# Fitting a nanobody to the oily and charged surface of SdhE

A patch of greasy side chains bordered by charges poses an awkward chemical problem. A binder has to cover the hydrocarbon while compensating the polar groups that it pulls out of water. The FAD assembly factor SdhE, from Pseudomonadota, presents such a surface, and the binder here is a 116-residue nanobody. Nothing has been tested at the bench: all structures and effects on binding are a model's predictions.

Target sequence: MTGDAELETRRKRLLYRSVYRGNKENDILLGQFAQAHIEGFGALELDQYERLLNTSDNDIFDWITGKADVPPEADTPVLRQLLAFKVRF

Starting nanobody: EVKLVESGGGLVQPGGSLRLSCAASGSFSRLYLMGWYRQTPGKQRDLVADITLGGSTDYGDSVKGRFTISRDNTKNTVYLQMNSLKPEDTAVYYCYGLRGVFNEYWGQGTQVTVSS

Predicted structure:
Amino acid sequence: MTGDAELETRRKRLLYRSVYRGNKENDILLGQFAQAHIEGFGALELDQYERLLNTSDNDIFDWITGKADVPPEADTPVLRQLLAFKVRF
Amino acid sequence: EVKLVESGGGLVQPGGSLRLSCAASGSFSRLYLMGWYRQTPGKQRDLVADITLGGSTDYGDSVKGRFTISRDNTKNTVYLQMNSLKPEDTAVYYCYGLRGVFNEYWGQGTQVTVSS
């Protein structure tokens, strides 16, 4: 099994997780973001994105709406891309 | 409500230096992302540099190695040190800030002119 096939399997899994989280606003934002960006993610970006998806929906929501500061340990290039992403609701 | 106030633009000779500053004030003025875009007449705004609250930076290709972005989180202020300026750096420089996905802010712009 090649490293490219492993990455593609991982991209599909993380795309699924982006859409089915159970918070409507987060599902829309993360779903649109993943559809636009995940095919360009390599292993490093997928690690960062998976760590983000493991974060609570409340923390993600507070960051995307500006209710709380992003802590240093969550400040990754992928999160930066997410917070700059132009979502359609 | 966040307000971005820019300073430090002006006229400089090629090879010279300028330092731009931008302070954020108002409610929720601790911004996740602060930085600078620039625009020449007839062109789109291009990223010059930005920096996150945690210190992660990104630079436009044409300014890497010549410009340095930094921020002082206690003052909610971002700085752009511009060295080795070229005529191609002539533009209006806009401070940019992002609190969250829906909270995007722009300054009024400051002119930087590099001319002999």

Numbering runs sequentially along each chain, without an antibody numbering scheme. Every substitution is in the nanobody, whose binding loops are CDR1, CDR2 and CDR3. Each trial is compared with the reference, the best design so far.

## 1. What do Y32→W, D58→E and R99→L do together?

Prediction: The modelled interaction gets weaker. In the reference, Y32 in CDR1 lies against target V70, D75, R80 and L83 and hydrogen-bonds to D75. D58 in CDR2 forms a salt bridge with target R80, and R99 in CDR3 with target D69. Leucine cannot make such a bridge, but the variant has no reliable placement, and no single substitution can be blamed.

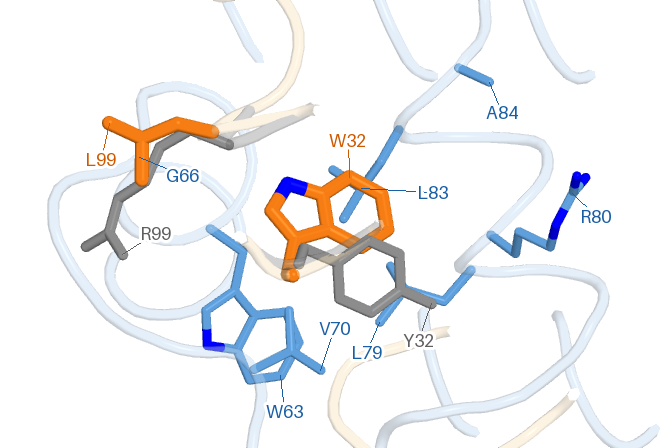
Y32→W and R99→L overlaid on the reference pose near target G66, V70, R80 and L83, with old side chains gray, new ones orange and target residues blue. Only one of the repeated predictions is pictured each time, with dashes for its possible hydrogen bonds; a bond that most other predictions lack is treated as absent in the text.

## 2. How does G55→S in CDR2 fare?

Prediction: Computed affinity is essentially unchanged. Glycine only grazes target D75, and serine does the same, so the added hydroxyl appears to find no partner. The reference keeps G55.

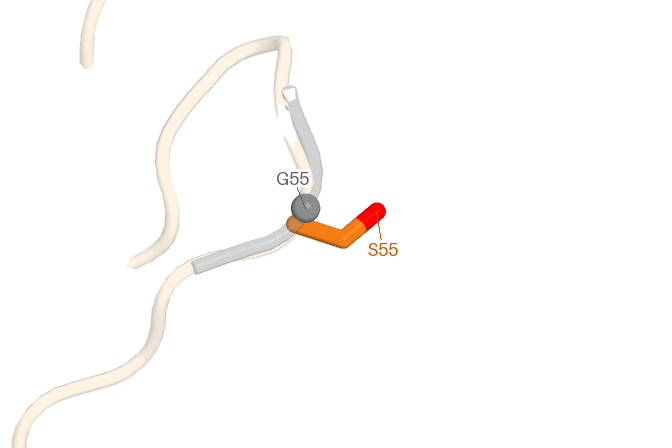
G55→S, with no target residue near enough to be drawn.

## 3. What follows from D50→S in CDR2?

Prediction: Modelled affinity decreases. D50 forms a salt bridge with target R80, and neutral serine cannot supply that countercharge. This is a plausible cause, although the variant's position on the target is uncertain.

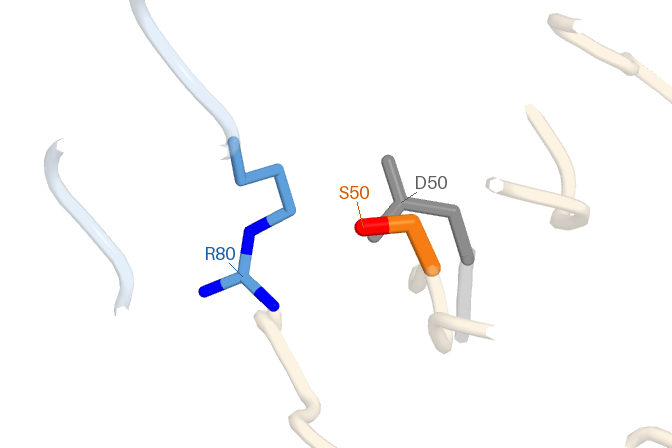
D50→S beside target R80.

## 4. What about F28→S, L98→K and F102→L?

Prediction: The combination is expected to diminish binding. F28 in CDR1 only brushes target G66. In CDR3, L98 rests on target L83 and A84, and F102 on target V87 and F89. A charge or a smaller side chain might disturb this nonpolar packing, but no dependable complex emerges to show it.

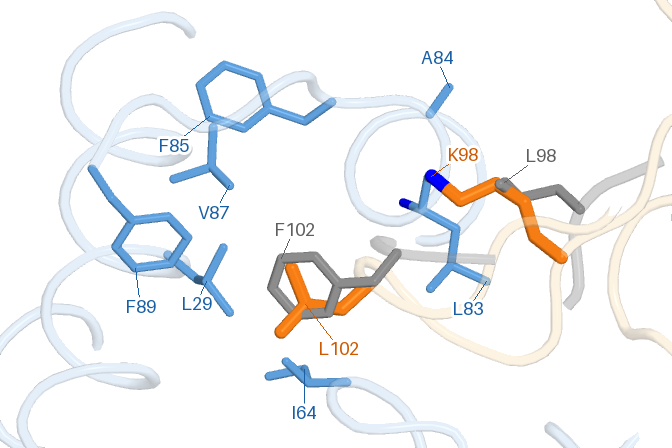
F102→L and L98→K among target I64, L83, A84, V87 and F89.

## 5. How do Y32→T, T52→I and L53→K affect binding?

Prediction: Computed affinity is lower. Y32 and the CDR2 residue T52 both hydrogen-bond to target D75, while L53 leans on target D69. Threonine lacks tyrosine's reach and isoleucine has no hydroxyl, so D75 may lose both partners. The variant's placement is too doubtful to confirm this.

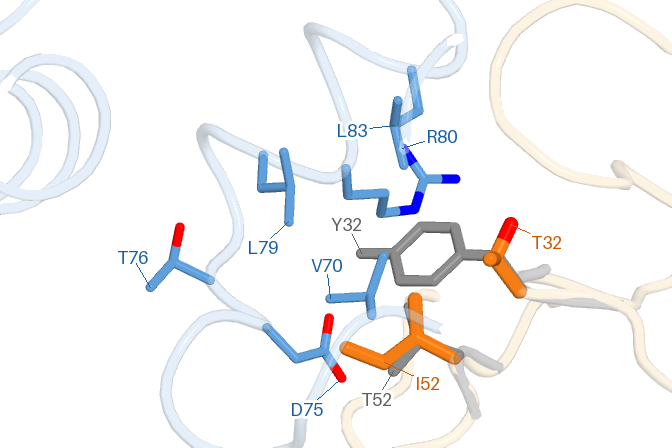
Y32→T and T52→I superimposed on the reference pose near target V70, D75, R80 and L83.

## 6. What does D50→Y do in CDR2?

Prediction: The modelled interaction gets much weaker, and its geometry is unresolved. Like serine, tyrosine removes the charge facing target R80, and it adds a bulky ring. Together, the two results suggest that a compact acid suits this position.

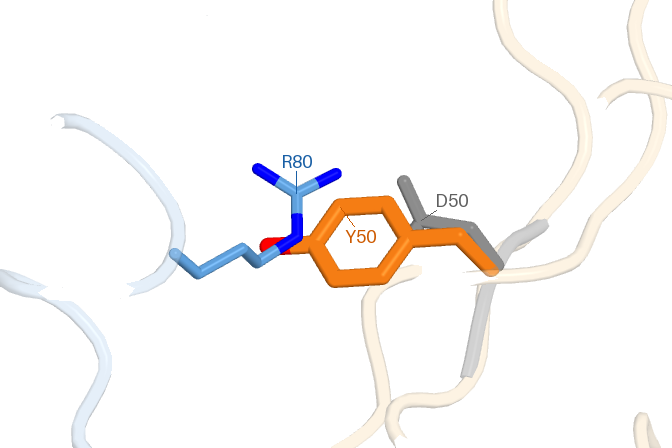
D50→Y laid over the reference pose beside target R80.

## 7. What happens with S56→I in CDR2?

Prediction: Modelled affinity increases sharply. Serine hardly reaches target D75, whereas isoleucine settles against D75, T76 and P77. Its branched hydrocarbon probably covers surface that serine leaves exposed, including the proline ring. Binder D58 also gains packing against target R80. This design becomes the reference.

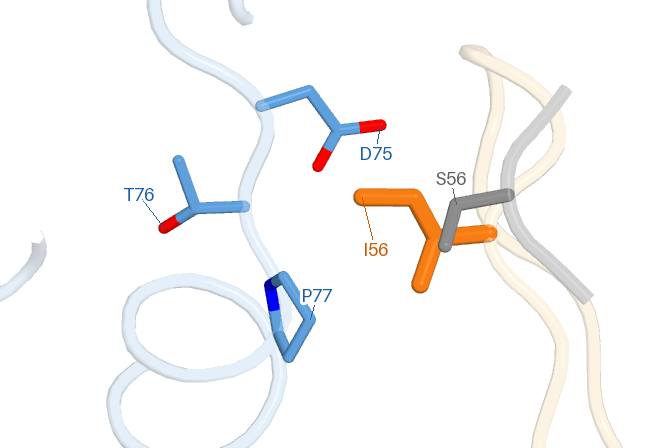
S56→I next to target D75, T76 and P77.

## 8. What is the effect of R30→H, R99→Y and G100→F?

Prediction: Computed affinity falls steeply, with no trustworthy docking. In the current reference these residues make only glancing contacts: R30 in CDR1 with target D69, and R99 and G100 in CDR3 around target W63 and G66. Two large rings could crowd CDR3 or alter its shape, but the old contacts do not explain the loss.

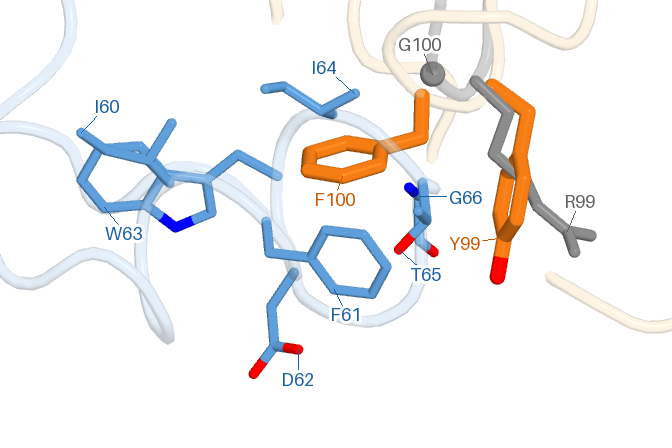
G100→F and R99→Y overlaid on the reference pose near target W63, I64, T65 and G66.

## 9. Where does S29→N in CDR1 lead?

Prediction: The modelled interaction is about as strong as before. Serine has no lasting target contact, while asparagine hydrogen-bonds to the backbone of target G66, and binder F102 picks up target V87. The new bond may simply replace one with water. The reference keeps S29.

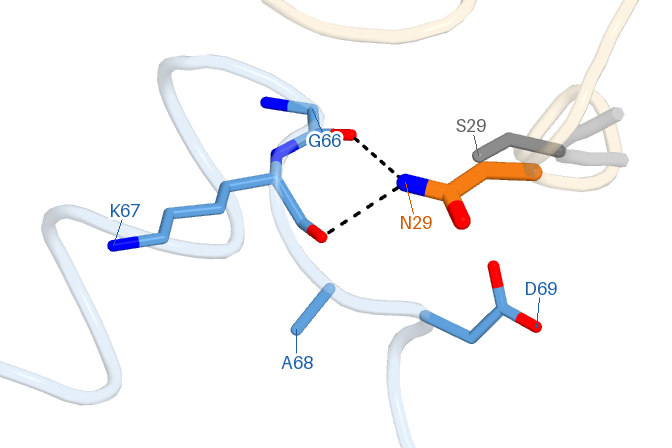
S29→N beside target G66, K67, A68 and D69.

## 10. How does F102→I in CDR3 play out?

Prediction: It is expected to diminish binding greatly. F102 lies against target F89, one aromatic ring on another. Isoleucine is also hydrophobic but shorter and branched near the backbone, so shape may matter as well as greasiness. The variant cannot be placed with confidence.

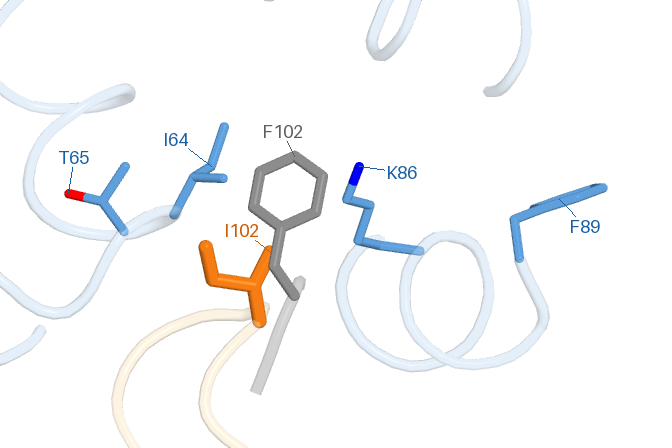
F102→I near target I64, T65, K86 and F89.

## 11. What comes of combining S29→N, V101→A and F102→L?

Prediction: Modelled affinity is lower. N29 just skims target D69. In CDR3, A101 preserves valine's backbone hydrogen bond to target I64 and its packing with I64 and L83. L102 still meets target F89 and adds packing and a backbone bond with I64. These contacts do not account for the decline, though losing the ring at 102 would fit trial 10.

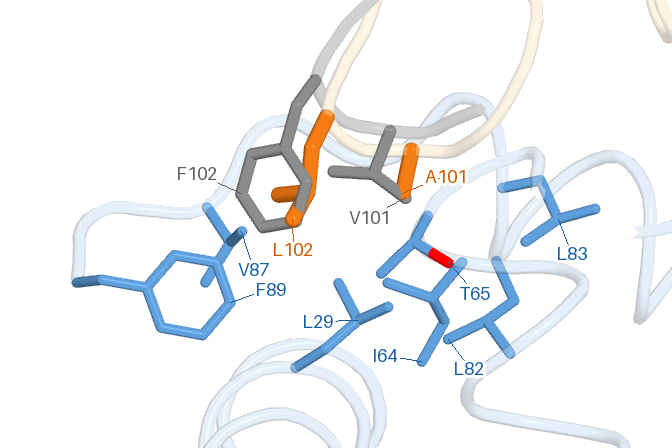
V101→A and F102→L among target L29, I64, L83, V87 and F89.

## 12. What does Y32→F change in CDR1?

Prediction: Computed affinity decreases. The ring still contacts target V70, D75, R80 and L83, but the hydrogen bond to D75 goes with the hydroxyl, and binder I56 loses touch with target T76. In this pose, the hydroxyl seems to contribute something the bare ring cannot.

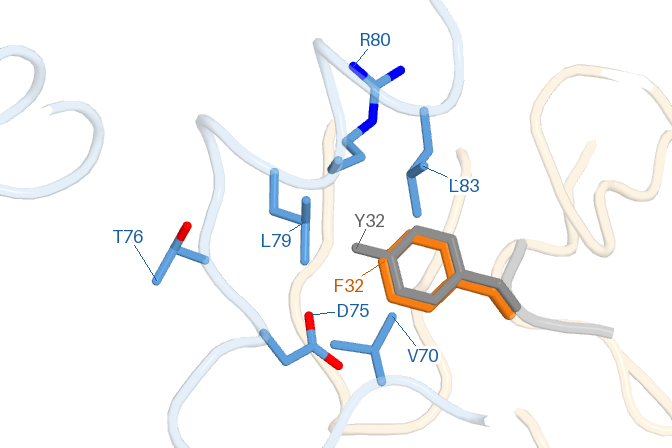
Y32→F surrounded by target V70, D75, R80 and L83.

## 13. How do S29→N, G54→D and V101→A work together?

Prediction: The modelled interaction gets stronger. The nanobody shifts, and N29 now rests on target D69. In CDR2, position 54 trades glycine's backbone hydrogen bond to target D75 for packing and a salt bridge with R80. A101 keeps the backbone bond to target I64, but packs against target L29 instead of I64 and L83.

In CDR1, Y32 leaves target V70 and D75 and gains A84, while R30 pairs with target D75, close to the like charge of R80. The new salt bridges may help, but this trial cannot apportion credit. All three substitutions enter the reference.

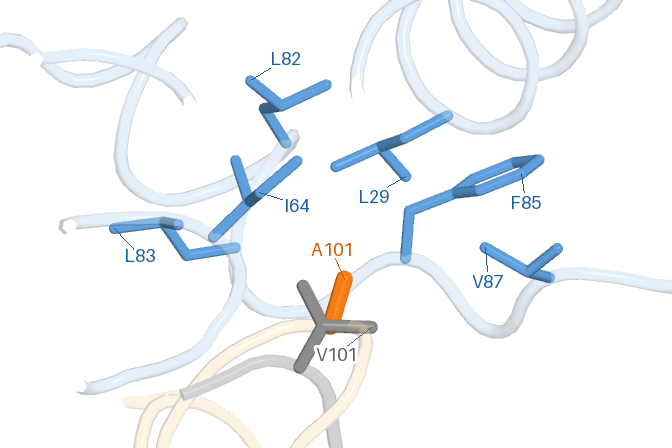
V101→A near target L29, I64, L83 and V87.

## 14. What is the result of F102→Y in CDR3?

Prediction: Modelled affinity increases. After the shift, F102 sits among target E25, I28, L29, I64, T65, V87 and F89. Tyrosine retains all but I28, keeps a backbone bond to I64 and adds a hydrogen bond to the backbone of E25. Its hydroxyl plausibly satisfies a polar group at the edge of this oily pocket.

Binder A101 also gains a backbone bond to target L83, and binder N103 meets target T65. Target K86 loses binder Y37 and Y96 but gains a salt bridge with binder D58. Y102 joins the reference.

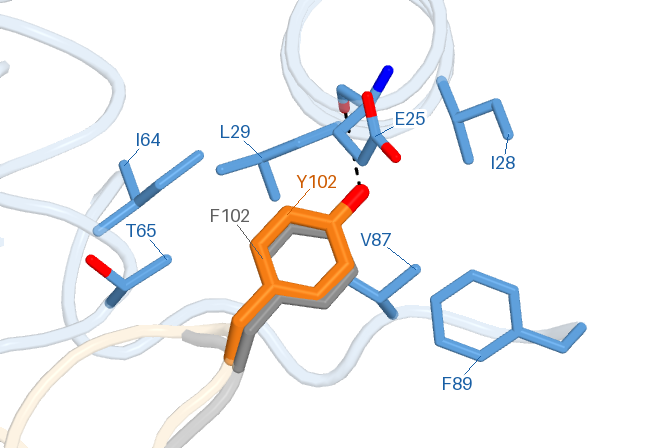
F102→Y among target E25, I28, L29, I64, V87 and F89.

## 15. What happens on reverting CDR3 with A101→V?

Prediction: Computed affinity is far lower. Valine touches more of the target, adding I64, L83 and V87, and binder I56 gains target Q81. Yet the backbone bond to target L83 disappears, and binder Y102 loses its packing with target E25, L29 and T65. The extra bulk probably keeps the neighboring tyrosine from seating fully. A101 stays.

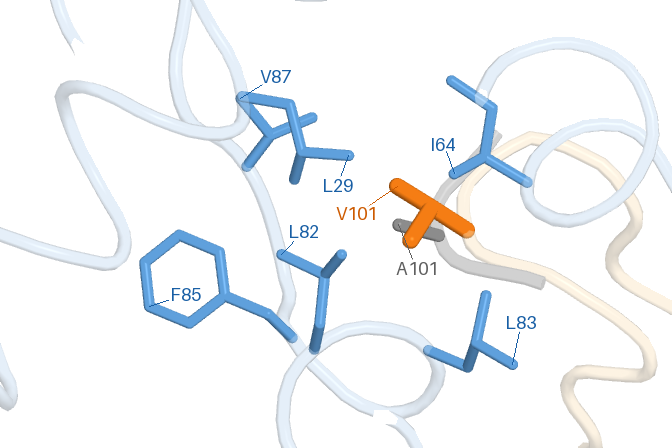
A101→V beside target L29, I64, L83 and V87.

## 16. How do Y32→D, L33→F and Y102→F fare?

Prediction: The modelled interaction weakens markedly, and no clear arrangement emerges. In CDR1, Y32 covers target R80, L83 and A84, and L33 meets target A84 and K86. The substitutions put a charge by nonpolar surface, enlarge its neighbor and remove the hydroxyl at 102. Any of these could contribute.

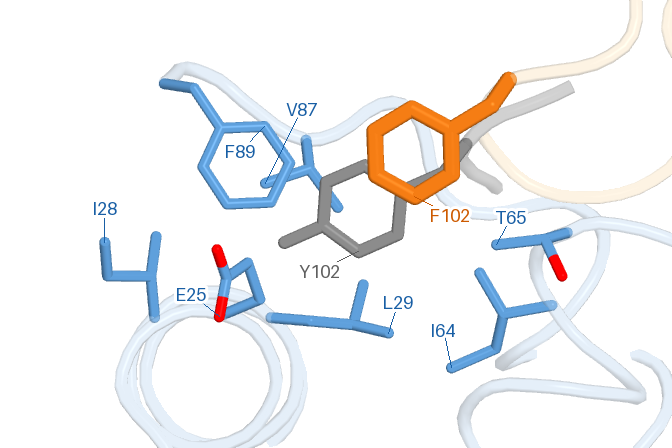
Y102→F near target E25, L29, I64, V87 and F89.

## 17. What does Y32→R do in CDR1?

Prediction: It is expected to diminish binding severely. Arginine gives up tyrosine's packing with target R80, L83 and A84, instead contacting I64 and hydrogen-bonding to the backbone of L83 and F85. The nanobody moves, separating binder N29 from target D69 and binder R30 from target D75 and R80. The new bonds apparently cannot repay that disruption.

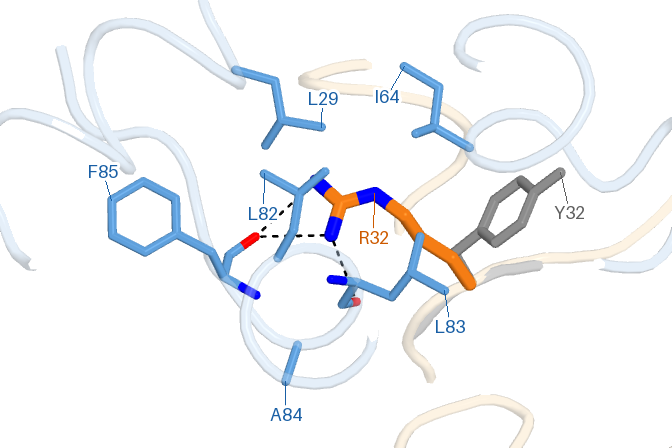
Y32→R near target I64, L83, A84 and F85, with the old binder laid onto the new pose.

## 18. And Y32→M in CDR1?

Prediction: Modelled affinity decreases substantially. Methionine touches the same target residues, R80, L83 and A84. Binder R99 even gains a salt bridge with target D69, and binder N103 reaches target G66. The contacts leave the drop unexplained, though a flexible chain may fit less snugly than tyrosine's rigid ring.

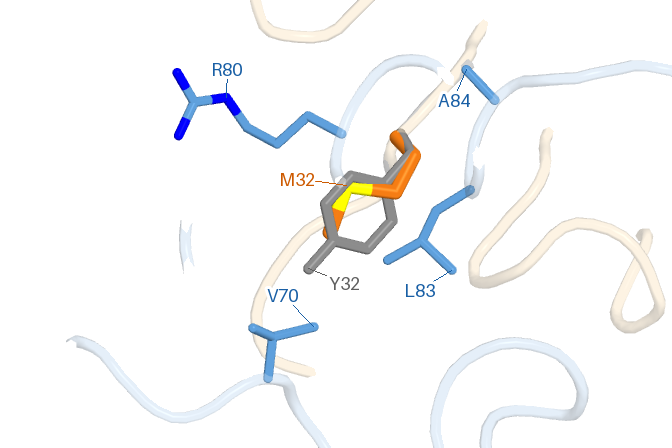
Y32→M beside target V70, R80, L83 and A84.

## 19. What follows from R30→F, D50→G and D58→E?

Prediction: Computed affinity is much lower. In the reference, R30 in CDR1 pairs with target D75, while D50 and D58 in CDR2 both pair with target K86. Two of these charges vanish and the third sits on a longer arm. Lost salt bridges are a likely cause, but the variant's placement is unreliable and the effects cannot be separated.

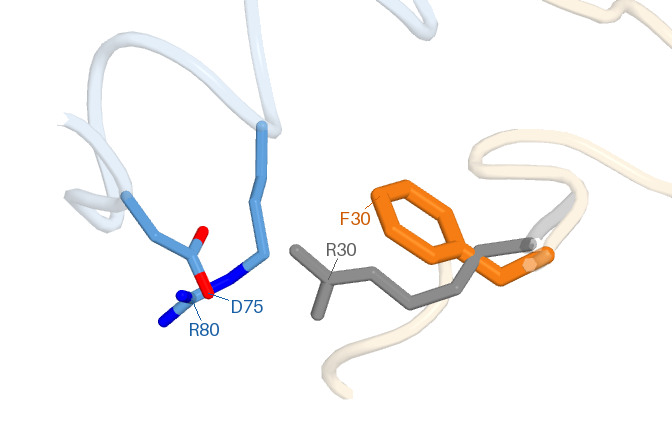
R30→F superimposed on the reference pose near target D75 and R80.

## What SdhE asks of a binder

The best design comes from trial 14 and carries S29→N, G54→D, S56→I, V101→A and F102→Y. Its interface is modelled with confidence, and its predicted affinity is far higher than that of the starting nanobody.

Final nanobody: EVKLVESGGGLVQPGGSLRLSCAASGSFNRLYLMGWYRQTPGKQRDLVADITLDGITDYGDSVKGRFTISRDNTKNTVYLQMNSLKPEDTAVYYCYGLRGAYNEYWGQGTQVTVSS

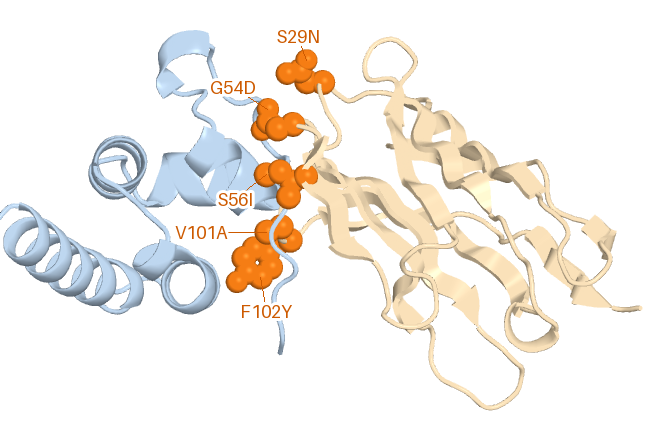
The final complex, with the target pale blue, the binder pale orange and side chains that differ from the start shown as orange spheres.

In CDR3, the predictions favor a small residue beside an aromatic one. A101 bonds to the backbone of target I64 and L83, while Y102 fills the pocket around target L29, I64, V87 and F89 and bonds to the backbone of E25. In CDR1 they favor tyrosine at 32, which lies on target R80, L83 and A84, with binder L33 and L98 also covering A84.

Around this core, the modelled interface pairs opposite charges: binder D54 with target R80, binder D50 and D58 with target K86, and binder R30 with target D75. Only D50 among these was changed alone. Isoleucine at 56 gives a large predicted gain in the earlier pose, although it is not a main contact in the final one.

The predictions argue against replacing Y32, removing the acid at 50, putting an aliphatic side chain at 102, or restoring valine at 101 beside Y102. They also caution against judging a substitution by its new contacts alone, since those can come at the expense of a neighbor's fit.